How does an antibody grip a surface where oily side chains lie among charged ones? This site on human cytochrome b-c1 complex subunit 7 poses that problem across helices and adjoining loops.

Target: AGKQAVSASGKWLDGIRKWYYNAAGFNKLGLMRDDTIYEDEDVKEAIRRLPENLYNDRMFRIKRALDLNLKHQILPKEQWTKYEEENFYLEPYLKEVIRERKEREEWAKK

Starting antibody Fv: VH: EVQLVQSGAEVKKPGASVKVSCKASGYLGTRQRLHWVRQAPGQGLEWIGGIVMIDESTKYRQKFQGRVTMTADTSTSTVYMELSSLRSEDTAVYYCARHDMRFIGPFIYVDLSVWGQGTLVTVSS VL: DVQVTQSPSSLSASVGDRVTITCRSSQSLSSENSVNYLSWYLHKPGKAPQLLIYETSNRFSGVPDRFSGSGSGTDFTLTISSLQPEDFATYYCMQGPNGQRTFGQGTKVEIK

Structure prediction before any mutation:
């Protein structure tokens, strides 16, 4: 029942993701997709769990992007973040944080 | 929904200082810069400066350099603007405004999308 | 510092009129991947300013379709296609290269 999006939708979905990535503009500021996620409580906790190097790299990218944006500038095109280089570094941590929160909520039920 | 709530009106004498606060209800993230803008009676809007929340770095309009200090207290989601050596021409309504870098869909928000209600500062002898 | 000049300084118009306000910056941005962004604000006495247009031509959330922006280089335009009674206000453009921000002098729109 949950397998309908295996091969064909996966390729179509990847095409939509690449189009979105190129249209969104964050890559022109040197950001990765995971730098742009709204920081609700789950995301804040996931960020706290990052290894120091990933956290520092994230902070550098955000500070650079904010500076460029405030100056109304973008990076030279050769420095734009490329979809093929995206590694979705926050996903493993966020998935674990969400899983843990749902387990706590299940335990708290009557 | 984010709101910016500013401190109340102030009356000051020439030569004094004033410190205006701007508190965000809700989330005030590290990706935000708060700006201060004023309007003197009969005048247009005038940008004073801004503070970036991630590292509290500041940038001020040259005319205010040396007289203005902007600070932040992230534990209370509050930014402050202090203007010293006040003169009568500093009489104005002072606004804080938010510039954040958020991605909603494919877009980046820039510039002054959310404003405080304004704080009247009157400088009179 | 970039200077930004609006024209006209004031105008009178009737409900339903098309209104055009222009904003000229004293210099274009440098060519090294600078983007010449300009924003437009509406300001009524006793209220905080409201963002109308960001990045030259994008309407902010909730802004009616009658507002549009255009321009490039040093010349920018705000157009109100059919003026409504609630559009009485002073309008400001703002530009901000190099992390500075500069407002135009304002254009007061009065209904006649």
């Amino acid at each position: 029942a949950g397998k309908q999006a295996v091969s064909a939708s996966g390729k179509w979905l990847d095409g939509i993701r690449k189009w979105y990535y190129n249209a969104a503009g964050f890559n022109k500021l040197g950001l990765m997709r995971d730098d742009t996620i709204y920081e609700d409580e789950d995301v804040k906790e996931a960020i706290r769990r990052l290894p120091e190097n990933l956290y520092n790299d994230r902070m550098f990218r955000i500070k650079r992007a904010l500076d460029l944006n405030l100056k109304h500038q973008i990076l030279p095109k050769e420095q734009w973040t490329k979809y093929e280089e995206e590694n979705f570094y926050l996903e493993p941590y966020l998935k674990e944080v969400i899983r843990e929160r749902k387990e706590r909520e299940e335990w708290a039920k009557k | 929904e984010v709101q910016l709530v500013q401190s109340g009106a102030e009356v000051k004498k020439p030569g004094a200082s004033v410190k205006v606060s701007c508190k965000a209800s809700g989330y005030l993230g590290t990706r935000q810069r708060l700006h201060w803008v004023r309007q003197a009676p009969g005048q247009g809007l005038e940008w004073i400066g801004g503070i970036v929340m991630i590292d509290e770095s500041t940038k001020y309009r040259q005319k205010f350099q040396g007289r203005v200090t902007m600070t932040a207290d992230t534990s209370t989601s509050t930014v402050y603007m202090e203007l010293s050596s006040l003169r009568s021409e500093d009489t104005a309504v002072y606004y804080c405004a938010r510039h954040d870098m958020r991605f909603i869909g494919p877009f980046i928000y820039v510039d002054l999308s959310v404003w405080g209600q304004g704080t009247l500062v009157t400088v009179s002898s | 510092d970039v200077q930004v000049t609006q024209s006209p300084s004031s105008l009178s118009a009737s409900v339903g009129d098309r209104v055009t306000i222009t904003c000229r910056s004293s210099q274009s941005l440098s060519s090294e991947n600078s983007v010449n962004y300009l924003s437009w604000y509406l300001h009524k006495p006793g209220k905080a300013p409201q963002l109308l247009i960001y990045e030259t031509s994008n309407r902010f959330s909730g802004v009616p379709d009658r507002f549009s922006g255009s321009g490039s280089g040093t010349d920018f335009t705000l157009t109100i296609s059919s003026l409504q009674p609630e559009d009485f206000a002073t309008y400001y453009c703002m530009q901000g290269p190099n992390g500075q921000r500069t407002f135009g002098q304002g254009t007061k729109v009065e209904i006649k």

All structures and binding effects here are computed predictions, not experimental findings. Numbering is sequential along each chain. Antibody residues are marked heavy or light, and all others are the target's.

Problem. Heavy Arg33 in CDR-H1 rests against Leu70, and light Asn33 in CDR-L1 shares a backbone hydrogen bond with Ile74. True or false: heavy Arg33→Ile with light Asn33→Tyr would favor binding over the starting design.

Solution. True, by a large predicted margin, making this the best design so far. Heavy Ile33 touches Leu66 and Leu70, while light Tyr33 keeps the backbone bond and reaches Leu75 and Pro76. Better nonpolar coverage probably helps, though this variant cannot separate the replacements.

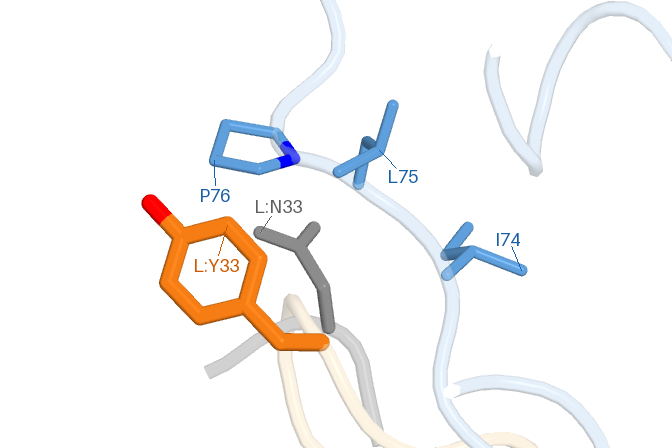
Light Asn33→Tyr beside Ile74, Leu75 and Pro76, with the old side chain gray, the new orange and target residues blue. Dashes in these pictures mark polar contacts in a single prediction; only those that persist from model to model count as bonds in the text.

Problem. Heavy Arg31 in CDR-H1 hydrogen-bonds to the Asp35 and Ile37 backbones, contacts Thr36 and Ile62, and forms a salt bridge with Glu39 near Arg58. Is heavy Arg31→Phe an improvement on the best design so far?

Solution. Yes, a slight predicted improvement, and it is kept. The ring meets Leu31, Asp35, Ile62 and Leu66. Nonpolar packing and relief from Arg58's like charge may just outweigh the lost bonds.

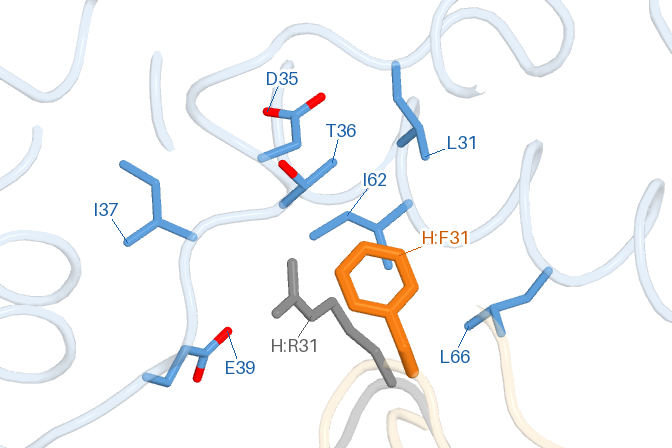
Heavy Arg31→Phe among Leu31, Asp35, Glu39, Ile62 and Leu66.

Problem. Heavy Phe31 now lies against Leu31, Asp35, Ile62 and Leu66. By your best estimate, does heavy Phe31→Val strengthen, weaken or preserve binding?

Solution. It weakens predicted binding greatly, so phenylalanine stays. Valine makes no lasting contact, and heavy Thr30 loses Glu39 and Ile62. Though hydrophobic, valine is probably too short for this patch.

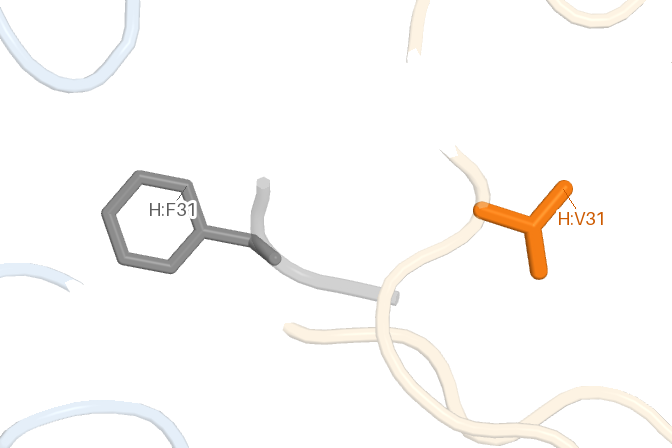
Heavy Phe31→Val, with the old binder laid onto the new pose.

Problem. Light Arg101 in CDR-L3 hydrogen-bonds to His72 and the Leu70 backbone. Is light Arg101→Tyr an upgrade or a downgrade?

Solution. A predicted downgrade, so arginine remains. Tyrosine keeps only the Leu70 bond, and contacts shift along CDR-H3. Arginine's several hydrogen-bond donors may bridge the two partners better than one hydroxyl.

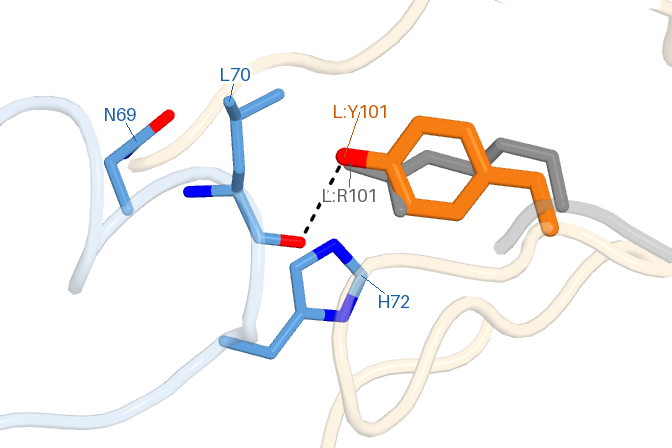
Light Arg101→Tyr near Asn69, Leu70 and His72.

Problem. Heavy Phe31 still contacts Leu31, Asp35, Ile62 and Leu66. Up, down or flat: binding after heavy Phe31→Tyr?

Solution. Flat, as modelled, and phenylalanine stays. Tyrosine gains a hydrogen bond to the Asp35 backbone and loses Leu31, retaining the other contacts. The shared aromatic ring seems to matter most.

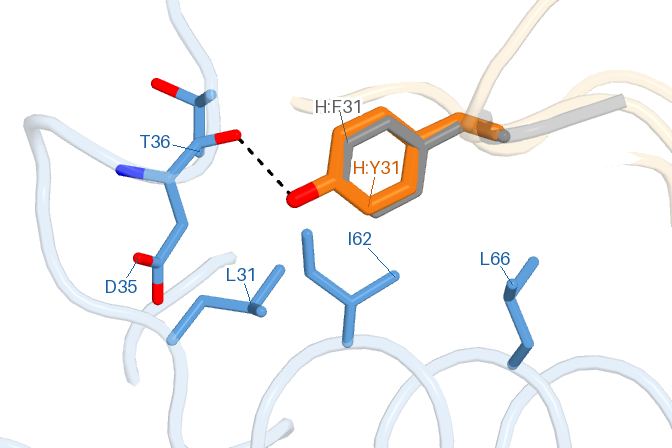
Heavy Phe31→Tyr among Leu31, Asp35, Ile62 and Leu66.

Problem. Light Ser34 in CDR-L1 grazes His72 and Gln73, and light Asn98 in CDR-L3 grazes Lys71. True or false: light Ser34→Tyr with light Asn98→Arg would favor binding.

Solution. False; the pair is predicted to disfavor binding and is dropped. The tyrosine leans on Gln73, while the arginine hardly reaches Lys71. Positive charge near that lysine may hurt, but either replacement could be responsible.

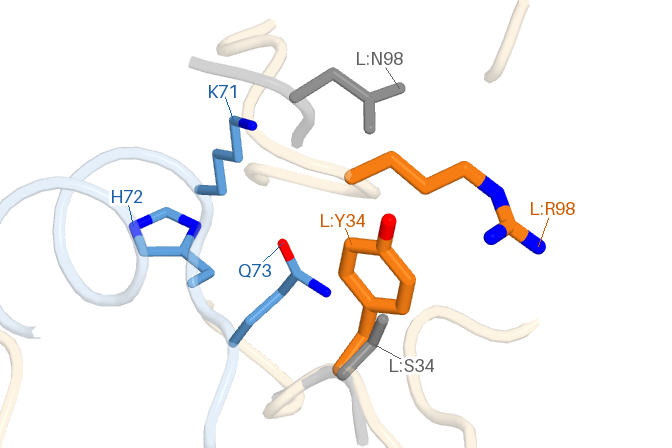
Light Ser34→Tyr and light Asn98→Arg near Lys71, His72 and Gln73.

Problem. Heavy Met101 in CDR-H3 lies against Ala65, Leu66 and Asn69. Is the heavy Met101→Phe variant an improvement?

Solution. No, it is predicted to be on par, and methionine stays. The ring keeps those contacts and adds Leu29 and Leu31. Methionine may already fill this space adequately.

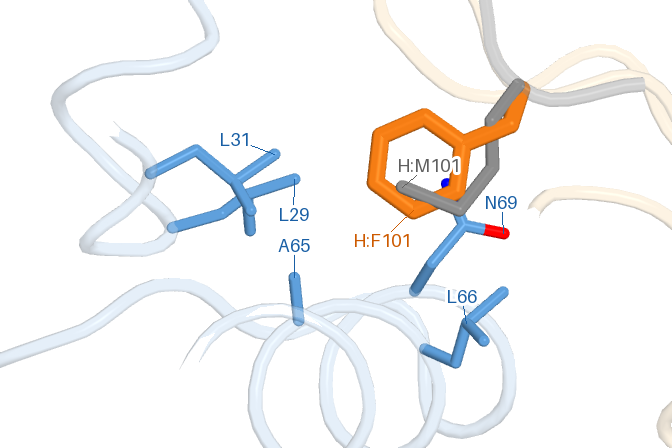
Heavy Met101→Phe among Leu29, Leu31, Ala65, Leu66 and Asn69.

Problem. In CDR-H3, heavy Tyr109 contacts Asn69 and His72 and hydrogen-bonds to the Gln73 backbone, while heavy Asp111 bonds to His72. Would you expect heavy Tyr109→Ser with heavy Asp111→Gly to strengthen, weaken or preserve binding?

Solution. They preserve it, by this estimate, but are not adopted. Serine only brushes Asn69 and His72, and glycine holds no contact. Gains elsewhere, including a backbone bond between heavy Gly105 and Ala24, may compensate.

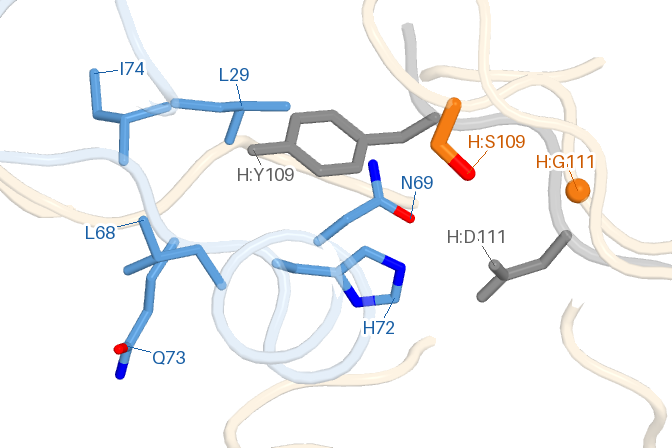
Heavy Tyr109→Ser and heavy Asp111→Gly near Asn69, His72 and Gln73.

Problem. Light Pro97 in CDR-L3 scarcely reaches Lys71 and His72. Is light Pro97→Tyr an upgrade or a downgrade?

Solution. A predicted upgrade, and it is carried forward. Tyrosine's contacts are equally faint and do not explain the gain. Replacing rigid proline may let the loop resettle, since light Asn98 now bonds to Gln73 and light Arg101 rests against Leu70.

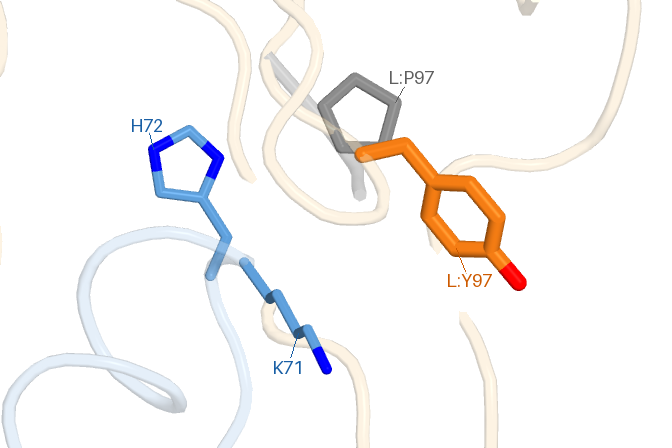
Light Pro97→Tyr near Lys71 and His72.

Problem. Heavy Ile54 in CDR-H2 touches Met59, and heavy Tyr109 still engages Asn69, His72 and Gln73. Is heavy Ile54→Leu with heavy Tyr109→Ala an improvement?

Solution. Yes, a slight one as computed, and both are kept. Leucine reaches Leu66 as well as Met59, while alanine merely grazes Asn69. Leucine's branching may suit the helix better, but neither replacement is tested alone.

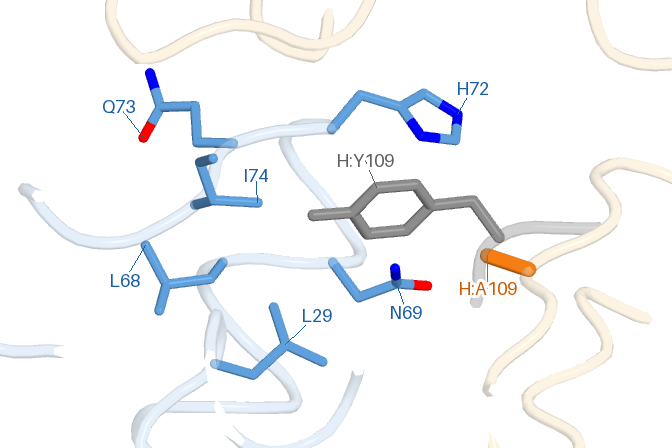
Heavy Tyr109→Ala near Asn69, His72 and Gln73.

Problem. Heavy Ala109 grazes Asn69, while light Tyr33 bonds to the Ile74 backbone and touches Pro76. Up, down or flat: binding after heavy Ala109→Lys with light Tyr33→Asn?

Solution. Sharply down in the prediction, so both are dropped. Lysine contacts Asn69 and asparagine contacts Ile74, but the Ile74 bond disappears, as do bonds from heavy Asp111 and light Val35 to His72. The pair probably unsettles the hold on this target loop.

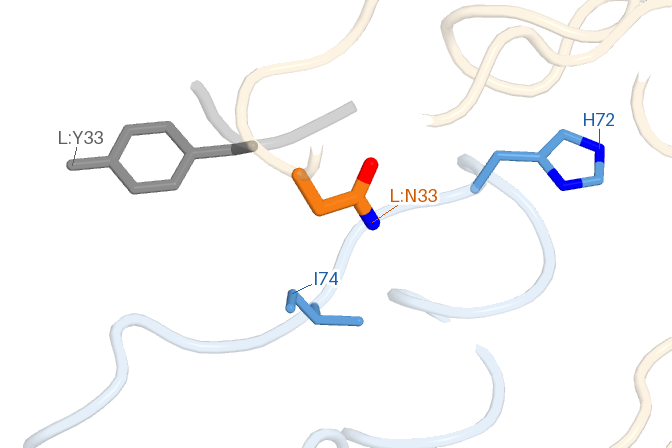
Light Tyr33→Asn near His72 and Ile74, with the old binder laid onto the new pose.

Problem. In CDR-L1, light Tyr33 touches Pro76 and pairs backbones with Ile74, while light Val35 both contacts His72 and pairs with its backbone. True or false: light Tyr33→Trp with light Val35→His would favor binding.

Solution. False; predicted binding falls, and neither is kept. Tryptophan retains the backbone bond but leans on Ile74 instead of Pro76, and histidine only skims His72. Losing valine's close fit may contribute, though the effects cannot be separated.

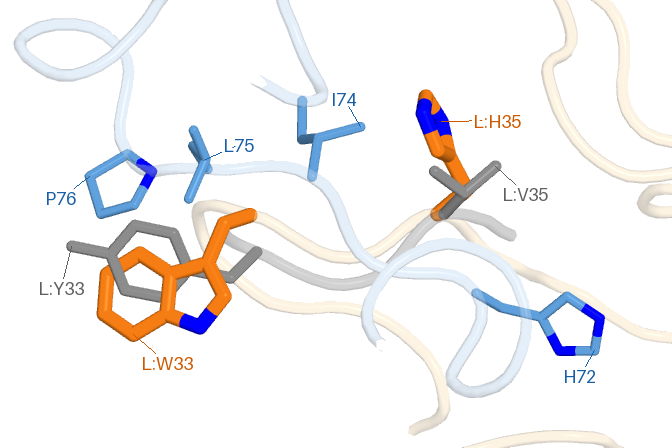
Light Tyr33→Trp and light Val35→His near His72, Ile74 and Pro76.

Problem. Light Tyr33 still engages Ile74 and Pro76. By your estimate, does light Tyr33→Asn alone strengthen, weaken or preserve binding?

Solution. It preserves predicted binding, and tyrosine stays. Asparagine touches Ile74, and CDR-L1 loses its backbone bonds to Ile74 and His72 without evident cost. This suggests that the earlier sharp fall involves heavy Lys109, alone or in combination, and that heavy Ile33 may supply much of the first variant's gain.

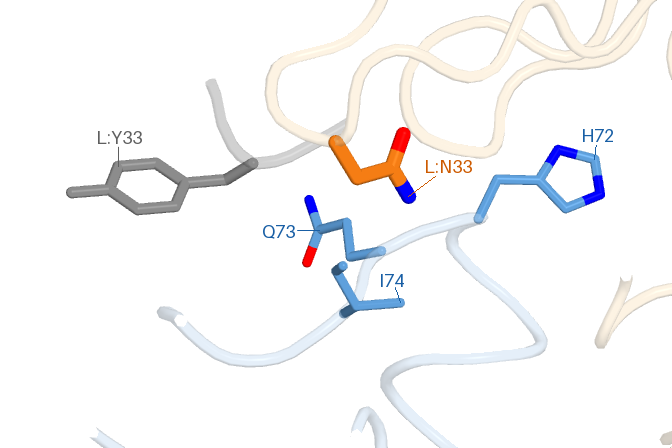
Light Tyr33→Asn near His72, Gln73 and Ile74, with the old binder laid onto the new pose.

Problem. Heavy Lys59 in CDR-H2 lies against Leu70. Is heavy Lys59→Thr an upgrade or a downgrade?

Solution. Neither; the model predicts a sideways move, and lysine remains. The shorter threonine hardly reaches Leu70, so this contact appears dispensable.

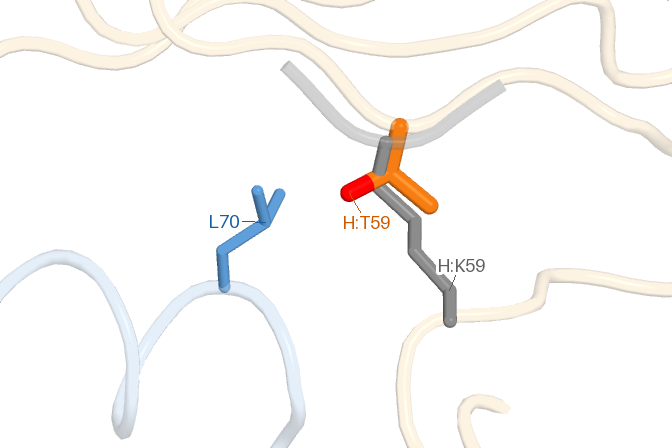
Heavy Lys59→Thr beside Leu70.

Problem. Heavy Asp111 in CDR-H3 hydrogen-bonds to His72. Up, down or flat: binding after heavy Asp111→Ala?

Solution. Far down, as predicted, so aspartate stays. This variant cannot be placed reliably on the target, leaving its contacts unknown. Aspartate may steady the loop or its hold on His72. Yet glycine is tolerated here alongside heavy Ser109, so backbone flexibility or the surrounding sequence probably matters too.

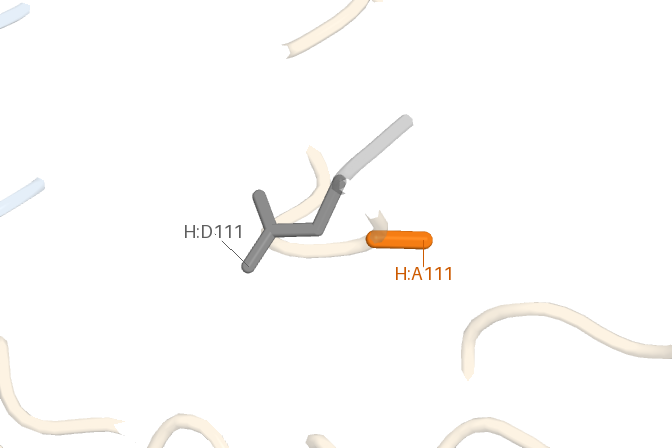
Heavy Asp111→Ala, with the old binder laid onto the new pose.

The best design overall carries heavy Arg31→Phe, Arg33→Ile, Ile54→Leu and Tyr109→Ala, with light Asn33→Tyr and Pro97→Tyr. It is predicted to bind far better than the start, with moderate confidence in the modelled interface.

Final design: VH: EVQLVQSGAEVKKPGASVKVSCKASGYLGTFQILHWVRQAPGQGLEWIGGIVMLDESTKYRQKFQGRVTMTADTSTSTVYMELSSLRSEDTAVYYCARHDMRFIGPFIAVDLSVWGQGTLVTVSS VL: DVQVTQSPSSLSASVGDRVTITCRSSQSLSSEYSVNYLSWYLHKPGKAPQLLIYETSNRFSGVPDRFSGSGSGTDFTLTISSLQPEDFATYYCMQGYNGQRTFGQGTKVEIK

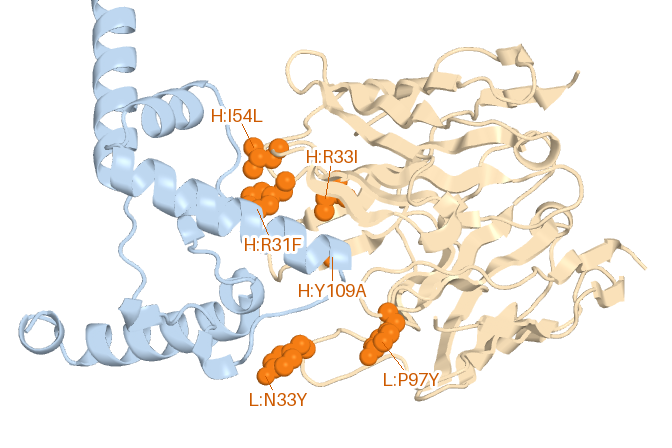
The final complex, with the target pale blue, the binder pale orange and side chains that differ from the start as orange spheres.

The predictions favor nonpolar coverage of the target's Met59, Ile62, Leu66 and Leu70. That means an aromatic ring at heavy 31, methionine or phenylalanine at heavy 101 and, on evidence from paired replacements, isoleucine at heavy 33 and leucine at heavy 54. Around His72, they favor hydrogen bonds from heavy Asp111 and light Arg101, with tyrosine nearby at light 97. Light 33 and heavy 59 allow some latitude.

They disfavor valine at heavy 31, alanine at heavy 111 and tyrosine at light 101. Less certainly, because these replacements come only in pairs, they argue against positive charge at heavy 109 or light 98 and extra bulk at light 33 to 35.